Editing a nanobody against a RelE/ParE family toxin

The target is a type II toxin-antitoxin system toxin of the RelE/ParE family, from Haliscomenobacter sp., or possibly one domain of it. The binder is a nanobody of 123 residues, numbered sequentially rather than by an antibody scheme.

Target sequence: MVNMFKVIFGKKARQDLQEISSYHRKTASPQVAKKVLKGIVDSAKKLQTFPHRKPILPGTEDRSSPVRYTKKWSFKILFSIFEDKKQVEILRIKHDKELPEKTIESVK

Starting nanobody: QVQLVESGGGLAKPGGSLRLSCVATGTIFSKYNAGWYRQAPGKDRELVAEILTNGTINYADSVKGRFTISRDDAKNAVYLQMSDLKSEDTAVYYCNIIRLTIEEVKFDENEYWGQGTRVTVSS

A model of the two together, with the target as the first chain:
């Protein structure tokens, strides 16, 4: 039997989606923006099954709820799993060139 | 039943000013991001300015410093103050409102457009 998680978007992730929409409406079109948002949301929905298969973001392994990620196009969808609630919470949606604080740090 | 009615377009001389208004009816306007787009003959519709519910404002590079967007949620209205008008600002200007609702994994988008108001800038 497949273990199903409830996938929800946190407040900051919802703000990230609004900013992604604005960016694509400005730089391309409303139609492109809608397609981009749908793709991100559909990719997040897949986390309702087997979310533990997704890699853990380095530096979060020791947290009570490690941060994991999955990719859609050039976006990283950051999330945590809450086993007690059977819930996946989407924390942030980041574009590769929009990674602040250089979280792509030298792991060395 | 959601309707957007633009007004304030017309003829202007280069360097002149116009103020566009858009009034929304049939919805709770304060829940929507609001903006102005324009379409010149032979060109694609492009964003001019938008103002989000969280107060963030975005402008097209071509209008920065000349145009100002504002909103009045009590009047269900969004405005575009256009100053230092140029011939390349000639277009039909469209009011837009959009609300993104995300519940659990469900994405819902409510978007509405006005019929447009023409702005002509000529010497």
């Amino acid at each position: 039997m497949v273990n199903m998680f409830k996938v929800i978007f946190g407040k900051k992730a919802r703000q990230d989606l609004q900013e992604i929409s604005s960016y694509h409406r400005k730089t391309a079109s409303p139609q492109v923006a809608k397609k981009v948002l749908k793709g991100i949301v559909d990719s997040a929905k897949k986390l309702q099954t087997f979310p533990h298969r997704k890699p853990i973001l380095p530096g979060t392994e020791d947290r009570s709820s490690p941060v994991r990620y999955t990719k859609k196009w050039s976006f990283k969808i950051l999330f945590s799993i809450f086993e007690d609630k059977k819930q996946v919470e989407i924390l942030r949606i980041k574009h590769d060139k929009e990674l602040p604080e250089k979280t792509i740090e030298s792991v060395k | 039943q959601v309707q957007l009615v633009e007004s304030g377009g017309g003829l202007a001389k280069p360097g002149g000013s116009l103020r566009l208004s858009c009034v929304a009816t049939g919805t709770i306007f304060s829940k929507y991001n609001a903006g102005w787009y324009r379409q010149a003959p032979g060109k694609d519709r492009e964003l001019v300015a938008e103002i989000l519910t969280n107060g963030t404002i975005n402008y097209a590079d071509s209008v920065k410093g000349r145009f100002t967007i504002s909103r009045d949620d009590a009047k269900n209205a969004v405005y575009l103050q256009m100053s230092d008008l140029k011939s390349e600002d000639t277009a039909v200007y469209y009011c837009n409102i959009i609300r993104l609702t995300i519940e659990e994994v469900k994405f819902d988008e409510n978007e509405y457009w006005g019929q447009g108001t023409r702005v002509t800038v000529s010497s």

The site is largely helical. It presents the target's polar Gln18 and Ser22, basic Arg25, Lys26, Lys34 and Lys38, and nonpolar Leu17, Pro30, Leu37 and Val41, with Val7 and Phe9 on a strand. The nanobody meets it with CDR3, CDR2 and part of its framework. Every structure and binding effect described here is a computational prediction, not a measurement. Each variant is made from, and compared with, the running best, which begins as the starting nanobody. Edits always refer to binder residues.

1. Note on p.Glu104Gly: predicted binding goes up. In CDR3, Glu104 packs against the target's Lys6 and Ile8 and forms a salt bridge with Lys6, whereas glycine only grazes Val7, Ile8 and Phe9. Lost contacts do not explain a gain, but a small residue may let the loop settle more easily beside the strand. The edit is carried forward.

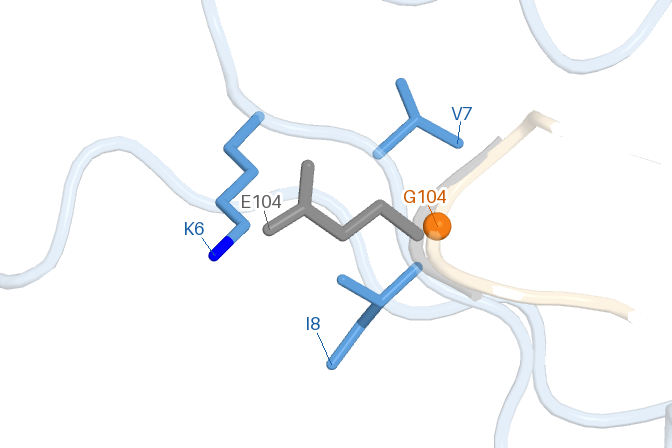
The site of p.Glu104Gly, with the old side chain gray, the new residue orange, and the target's Lys6, Val7 and Ile8 blue. The close-ups each come from a single predicted structure, whose polar contacts are dashed; the description keeps to bonds found in a majority of the models.

2. For variant p.Phe107Trp, predicted target affinity is lower than that of the running best. Phe107 of CDR3 rests on the target's Leu37 and Val41, a nonpolar patch suited to a phenyl ring. With tryptophan, the binder cannot be placed reliably. The larger indole may fit poorly, though no dependable contacts are available to confirm this. Phenylalanine stays.

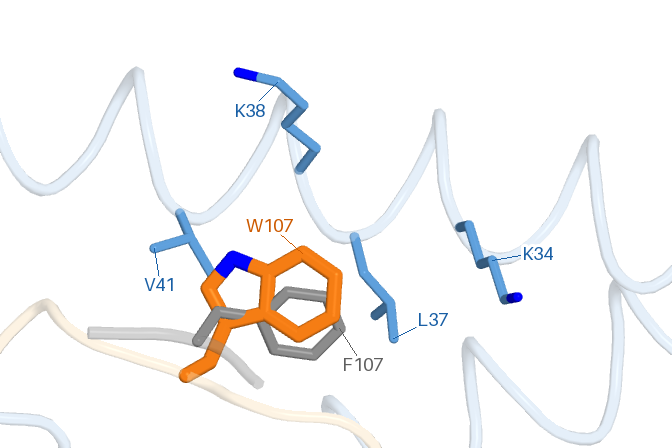
Position 107 in p.Phe107Trp, with the target's Lys34, Leu37, Lys38 and Val41.

3. Once p.Tyr59Asp is made, the binder is expected to grip the target about as tightly as the running best does. This CDR2 residue hydrogen-bonds to the target's Lys26 through its backbone, and aspartate does the same. The bond needs no particular side chain, which probably explains the tolerance. The edit is not kept.

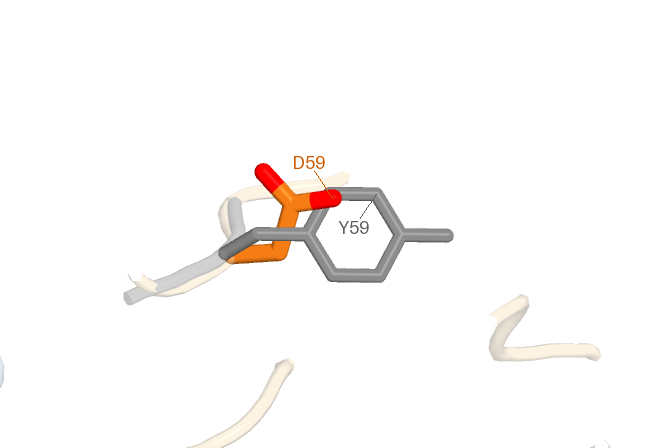
A close view of p.Tyr59Asp, with no target residue near enough to draw.

4. The edit p.Tyr59Trp leaves predicted binding essentially unchanged. The backbone bond to the target's Lys26 persists, and the binder's framework Lys64 no longer lies close to that like charge, with no evident benefit. A bulky ring does no more here than a small acid, so tyrosine stays.

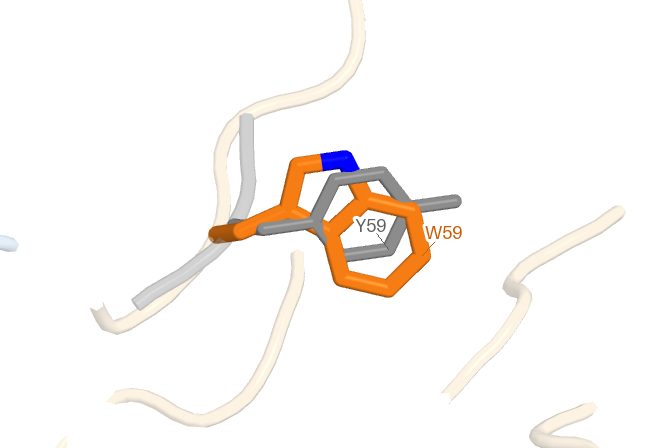
A close view of p.Tyr59Trp, where no target residue is within drawing range.

5. Note on p.Leu100Ile: predicted binding goes up. Either isomer at this CDR3 position packs on the target's Gln18 and Leu37. Nearby, the binder's Phe107 gains contact with the target's Lys38, while its Ile102 stops packing on Arg14. Isoleucine branches closer to the backbone and may hold the loop in a better shape. The edit joins the running best.

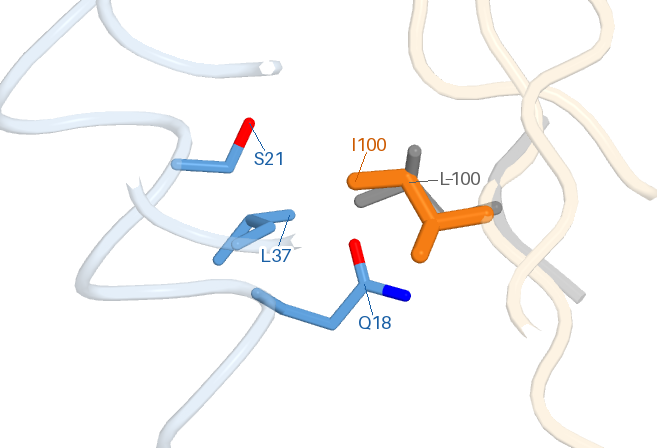
The edit p.Leu100Ile beside the target's Gln18, Ser21 and Leu37.

6. For variant p.Asn33Lys, predicted affinity is far lower than that of the running best. Asn33 in CDR1 hydrogen-bonds to the target's Gln18. The longer lysine bonds to Ser22 instead and brings a positive charge close to the target's Arg25. Repulsion, together with the lost Gln18 bond, probably outweighs the new contact. Asparagine stays.

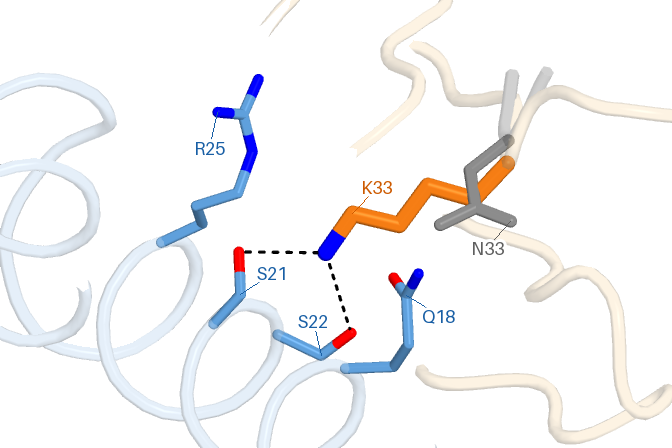
The edit p.Asn33Lys with the target's Gln18, Ser21, Ser22 and Arg25.

7. Once p.Phe107Ala is made, the binder is expected to hold the target more loosely than the running best does. The ring covers the target's Leu37, Lys38 and Val41, but alanine reaches only Leu37. Elsewhere, the binder's Asn33 loses its bond to Gln18 and its framework Tyr37 leaves Arg25 and Pro30, while new contacts form with the target's Glu19, Ser21 and Ser22. The ring thus seems to help seat the whole binder, and it is retained.

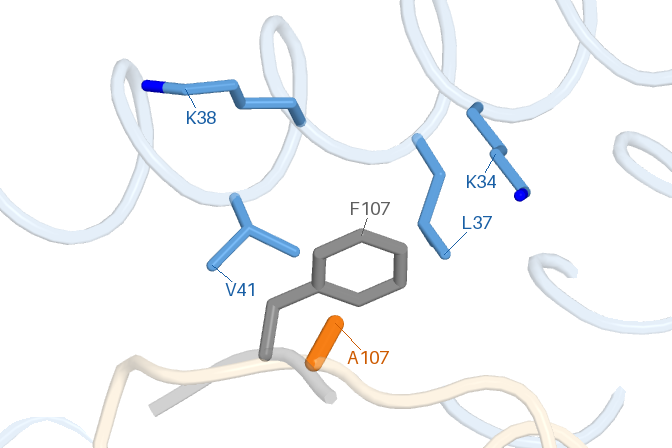
Position 107 in p.Phe107Ala, facing the target's Lys34, Leu37, Lys38 and Val41.

8. The pair p.Asn96Ser+p.Ile100Leu greatly weakens predicted binding. Asn96 in CDR3 hydrogen-bonds to the target's Arg25, whereas the shorter serine finds no lasting partner. Leu100 still packs on Gln18 and Leu37. The binder's Glu111 loses its salt bridge to Arg25 as its Glu50 gains one, and the Asn33 bond to Gln18 disappears. Disturbance around Arg25 is a plausible cause, but this variant cannot separate the edits. Neither is kept.

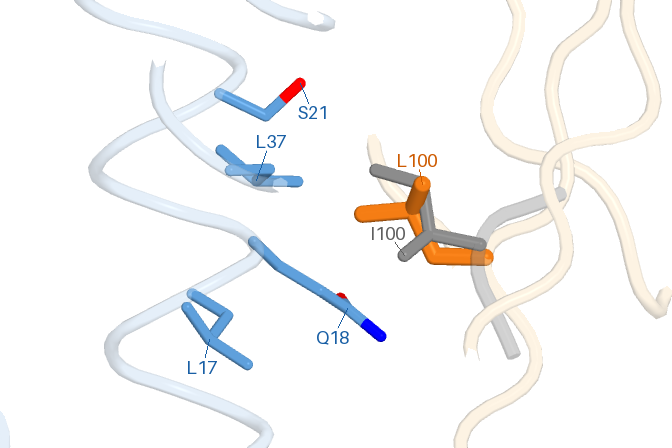
The p.Ile100Leu edit of the pair, with the target's Leu17, Gln18, Ser21 and Leu37.

9. Note on p.Thr101Ile: predicted binding goes up. Neither residue at this CDR3 position makes a sustained contact with the target, but the binder's Phe107 now also packs on the target's Lys34. The benefit is presumably indirect, perhaps through the shape of the loop. The edit is carried forward.

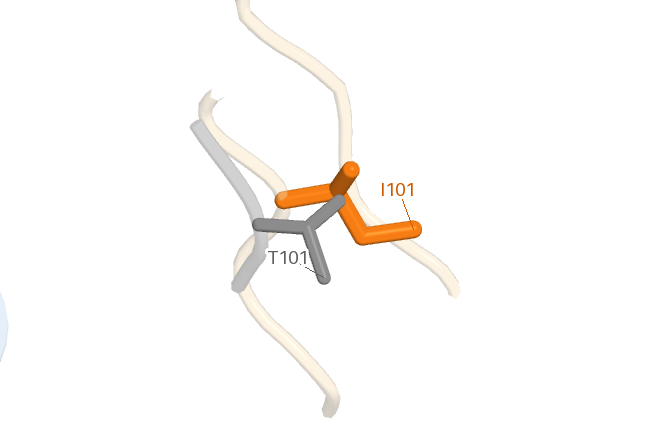
A close view of p.Thr101Ile, with no target residue close enough to appear.

10. For variant p.Ile100Leu, predicted affinity is lower than that of the running best. Leucine keeps the packing on the target's Gln18 and Leu37, but the binder's Phe107 loses Lys34. As in variant 5, isoleucine goes with broader packing by Phe107, which suggests that position 100 helps place that ring. Isoleucine stays.

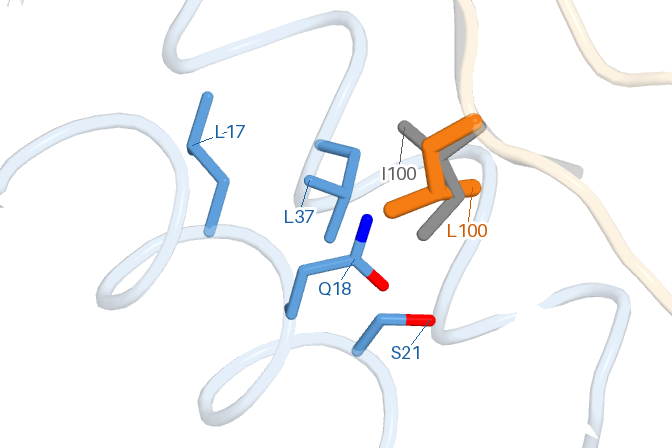
The edit p.Ile100Leu among the target's Leu17, Gln18, Ser21 and Leu37.

11. Once p.Glu50Gln+p.Gly104Ser is made, the modelled grip is about as tight as that of the running best. In CDR2, glutamine preserves Glu50's hydrogen bond to the target's Ser22, though not its packing there, and the binder's Asn58 also bonds to Ser22. Ser104 adds a hydrogen bond to the backbone of the target's Val7. These polar adjustments bring no net advantage, and the pair is set aside.

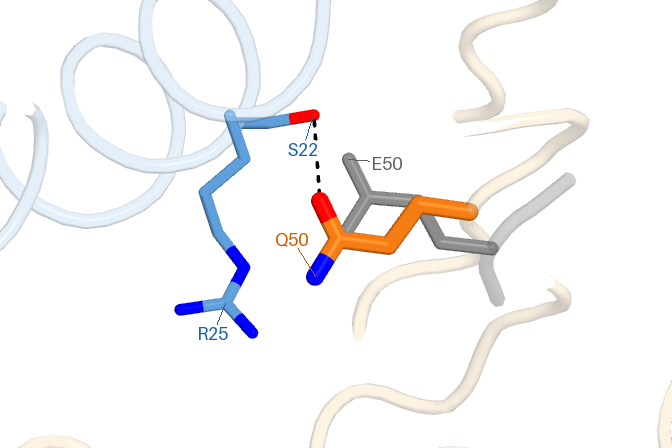
The p.Glu50Gln edit of the pair, with the target's Ser22 and Arg25.

12. The edit p.Asn96His greatly weakens predicted binding. Histidine only brushes the target's Arg25, to which asparagine hydrogen-bonds. The binder also shifts: its Tyr37 loses Arg25 and Pro30, and its Lys31 and Asn33 make different contacts with the target's Gln18. The ring may be too bulky for a spot that suits a compact amide. Asparagine stays.

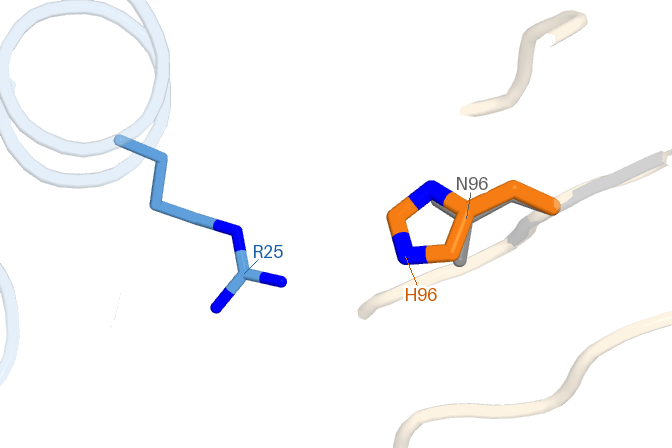
The edit p.Asn96His near the target's Arg25, with the old binder laid onto the new pose.

13. Note on p.Asn58Val+p.Ile98Leu: predicted binding goes up. In CDR2, Asn58 hardly reaches the target's Ser22, whereas valine packs on Lys26. In CDR3, Leu98 packs on Arg25 as isoleucine does. The binder also gains Leu47 packing and a Glu109 salt bridge with Arg25, and an Asn54 hydrogen bond to Gln15. Its Glu50 stops packing on Ser22 and its Asn96 loses the bond to Arg25, so that bond appears dispensable in this setting. Lysine and arginine have hydrocarbon stems, and covering them may help, although neither edit can be credited alone. Both are carried forward.

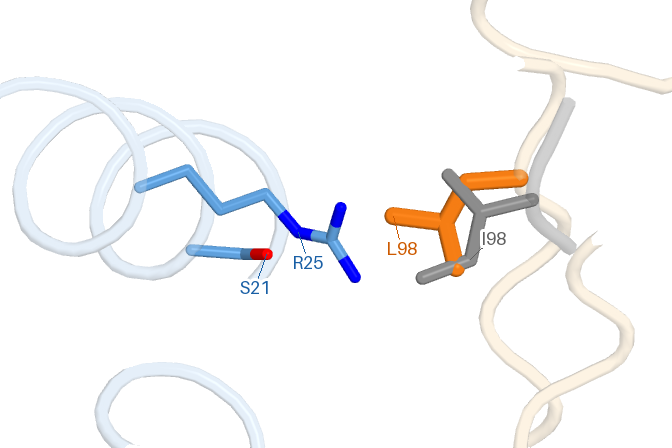
The p.Ile98Leu edit of the pair, with the target's Ser21 and Arg25.

14. For variant p.Glu50Gln+p.Ile102Val, predicted affinity is similar to that of the running best. Gln50 keeps the hydrogen bond to the target's Ser22. In CDR3, Ile102 packs on Phe9 and Leu17 and bonds through its backbone to Arg14, while the shorter valine retains only Phe9. The binder's Lys64 also moves away from the target's Lys26. The thinner packing has no clear cost in this combination, which is not kept.

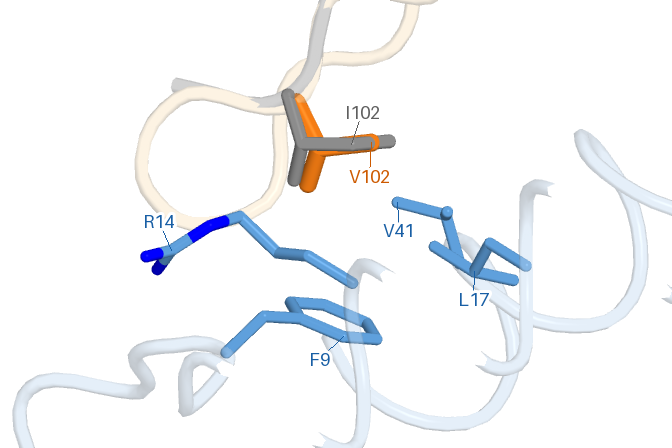
The p.Ile102Val edit of the pair, with the target's Phe9, Arg14, Leu17 and Val41.

15. Once p.Glu50Ile+p.Tyr59Phe is made, the binder is expected to grip about as tightly as the running best does. Ile50 trades the hydrogen bond to the target's Ser22 for packing on Ser22 and Arg25, which may compensate. Phe59 keeps the backbone bond to Lys26, and the binder's Lys64 again moves away from that lysine. Neither edit is kept.

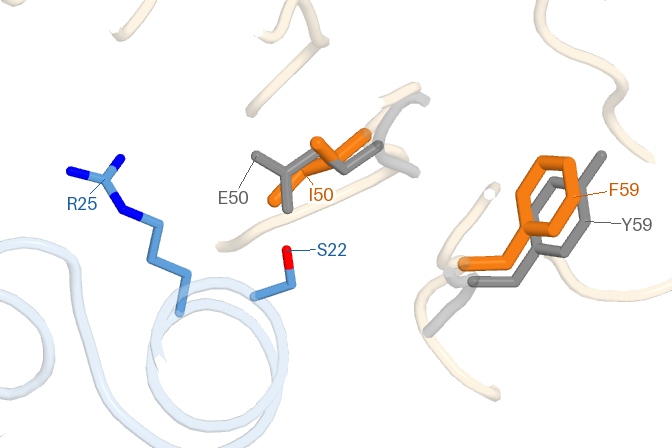
The edits p.Glu50Ile+p.Tyr59Phe, with the target's Ser22 and Arg25.

16. The edit p.Ser30Arg leaves predicted binding about the same. Neither serine nor arginine at this CDR1 position engages the target consistently. Unlike the lysine at position 33, this added positive charge probably lies too far from the basic surface to matter. Serine stays.

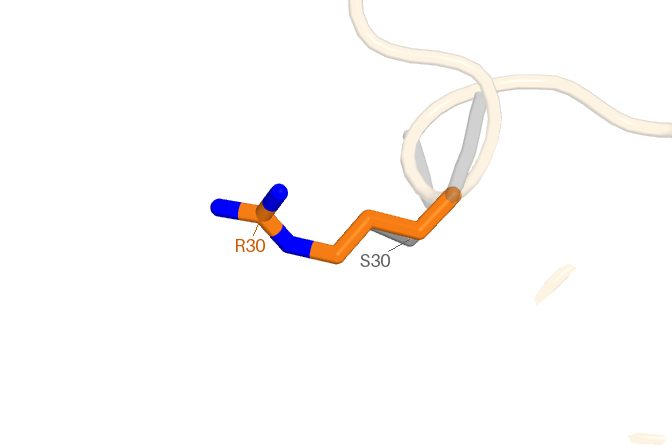
A close view of p.Ser30Arg, with no target residue near enough to show.

17. Note on p.Phe107Tyr: predicted binding stays put. Tyrosine still covers the target's Leu37, Lys38 and Val41, though it gives up Lys34. Together with the tryptophan and alanine results, this suggests that the patch suits a single six-membered ring, with or without a hydroxyl. Phenylalanine stays.

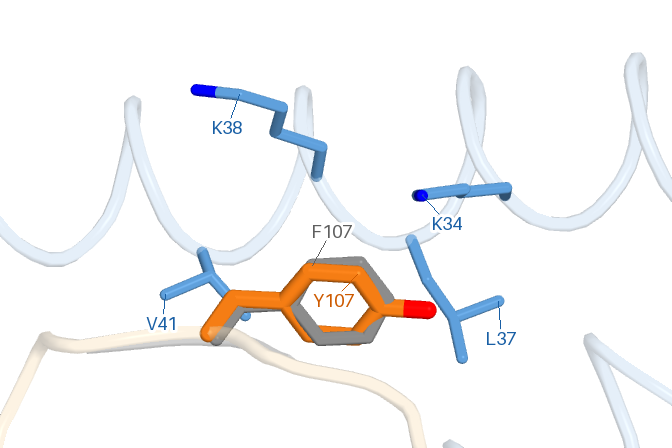
Position 107 in p.Phe107Tyr, against the target's Lys34, Leu37, Lys38 and Val41.

18. For variant p.Gly104Ser, predicted affinity is similar to that of the running best. Glycine only skims the target's Val7 and Phe9, while serine hydrogen-bonds to the backbone of Val7. The bond brings no clear gain, perhaps because it merely replaces one to water. Either small residue seems to suit the position, and glycine stays.

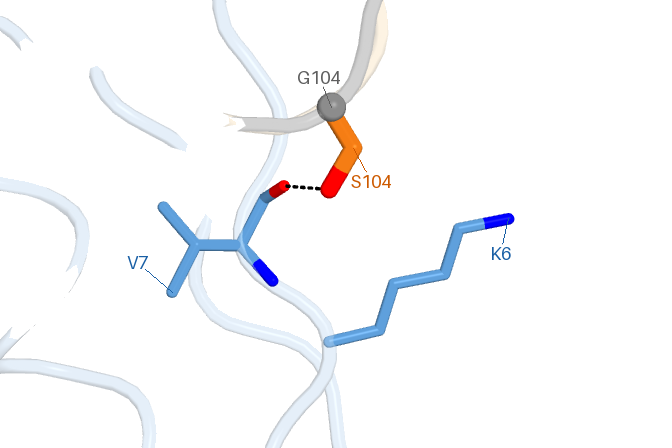
The edit p.Gly104Ser beside the target's Lys6 and Val7.

The best design overall is variant 13, which carries p.Asn58Val+p.Ile98Leu+p.Leu100Ile+p.Thr101Ile+p.Glu104Gly. It is predicted to bind far better than the starting nanobody, and its interface is modelled with confidence.

Final nanobody: QVQLVESGGGLAKPGGSLRLSCVATGTIFSKYNAGWYRQAPGKDRELVAEILTNGTIVYADSVKGRFTISRDDAKNAVYLQMSDLKSEDTAVYYCNILRIIIEGVKFDENEYWGQGTRVTVSS

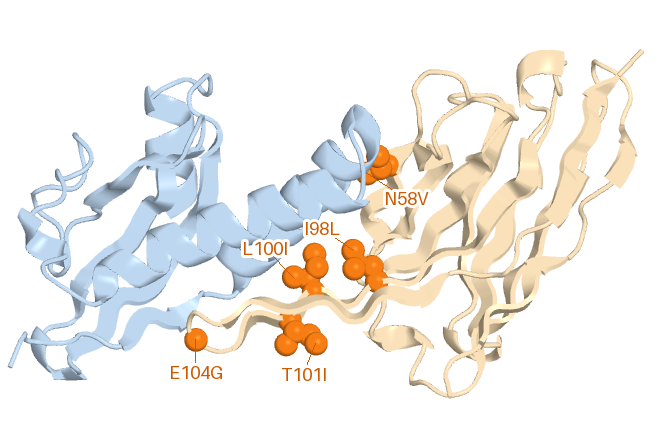
The whole final complex, with the target pale blue, the binder pale orange, and side chains that differ from the start as orange spheres.

The predictions favor a binder whose CDR3 lays nonpolar side chains across the target. They favor phenylalanine or tyrosine at binder position 107 over the target's Leu37 and Val41, and isoleucine at 100 against Gln18 and Leu37. The binder's Ile102 and Val105 extend this packing to the strand at Phe9 and Val7. Beside them, isoleucine is preferred to threonine at 101, and a small residue to glutamate at 104.

The target's Arg25 and Lys26 are best met, in these models, by both packing and opposite charge. The binder's Leu47, Val58 and Leu98 lie against them, its Tyr37 hydrogen-bonds to Arg25, its Glu109 and Glu111 pair with Arg25, and its Asp61 pairs with Lys26. Asparagine is favored at binder positions 33 and 96, while 30, 50 and 59 appear tolerant of the replacements tried. The predictions argue against lysine at 33 near the target's Arg25, histidine and possibly serine at 96, leucine at 100, and a side chain as small as alanine or as large as tryptophan at 107.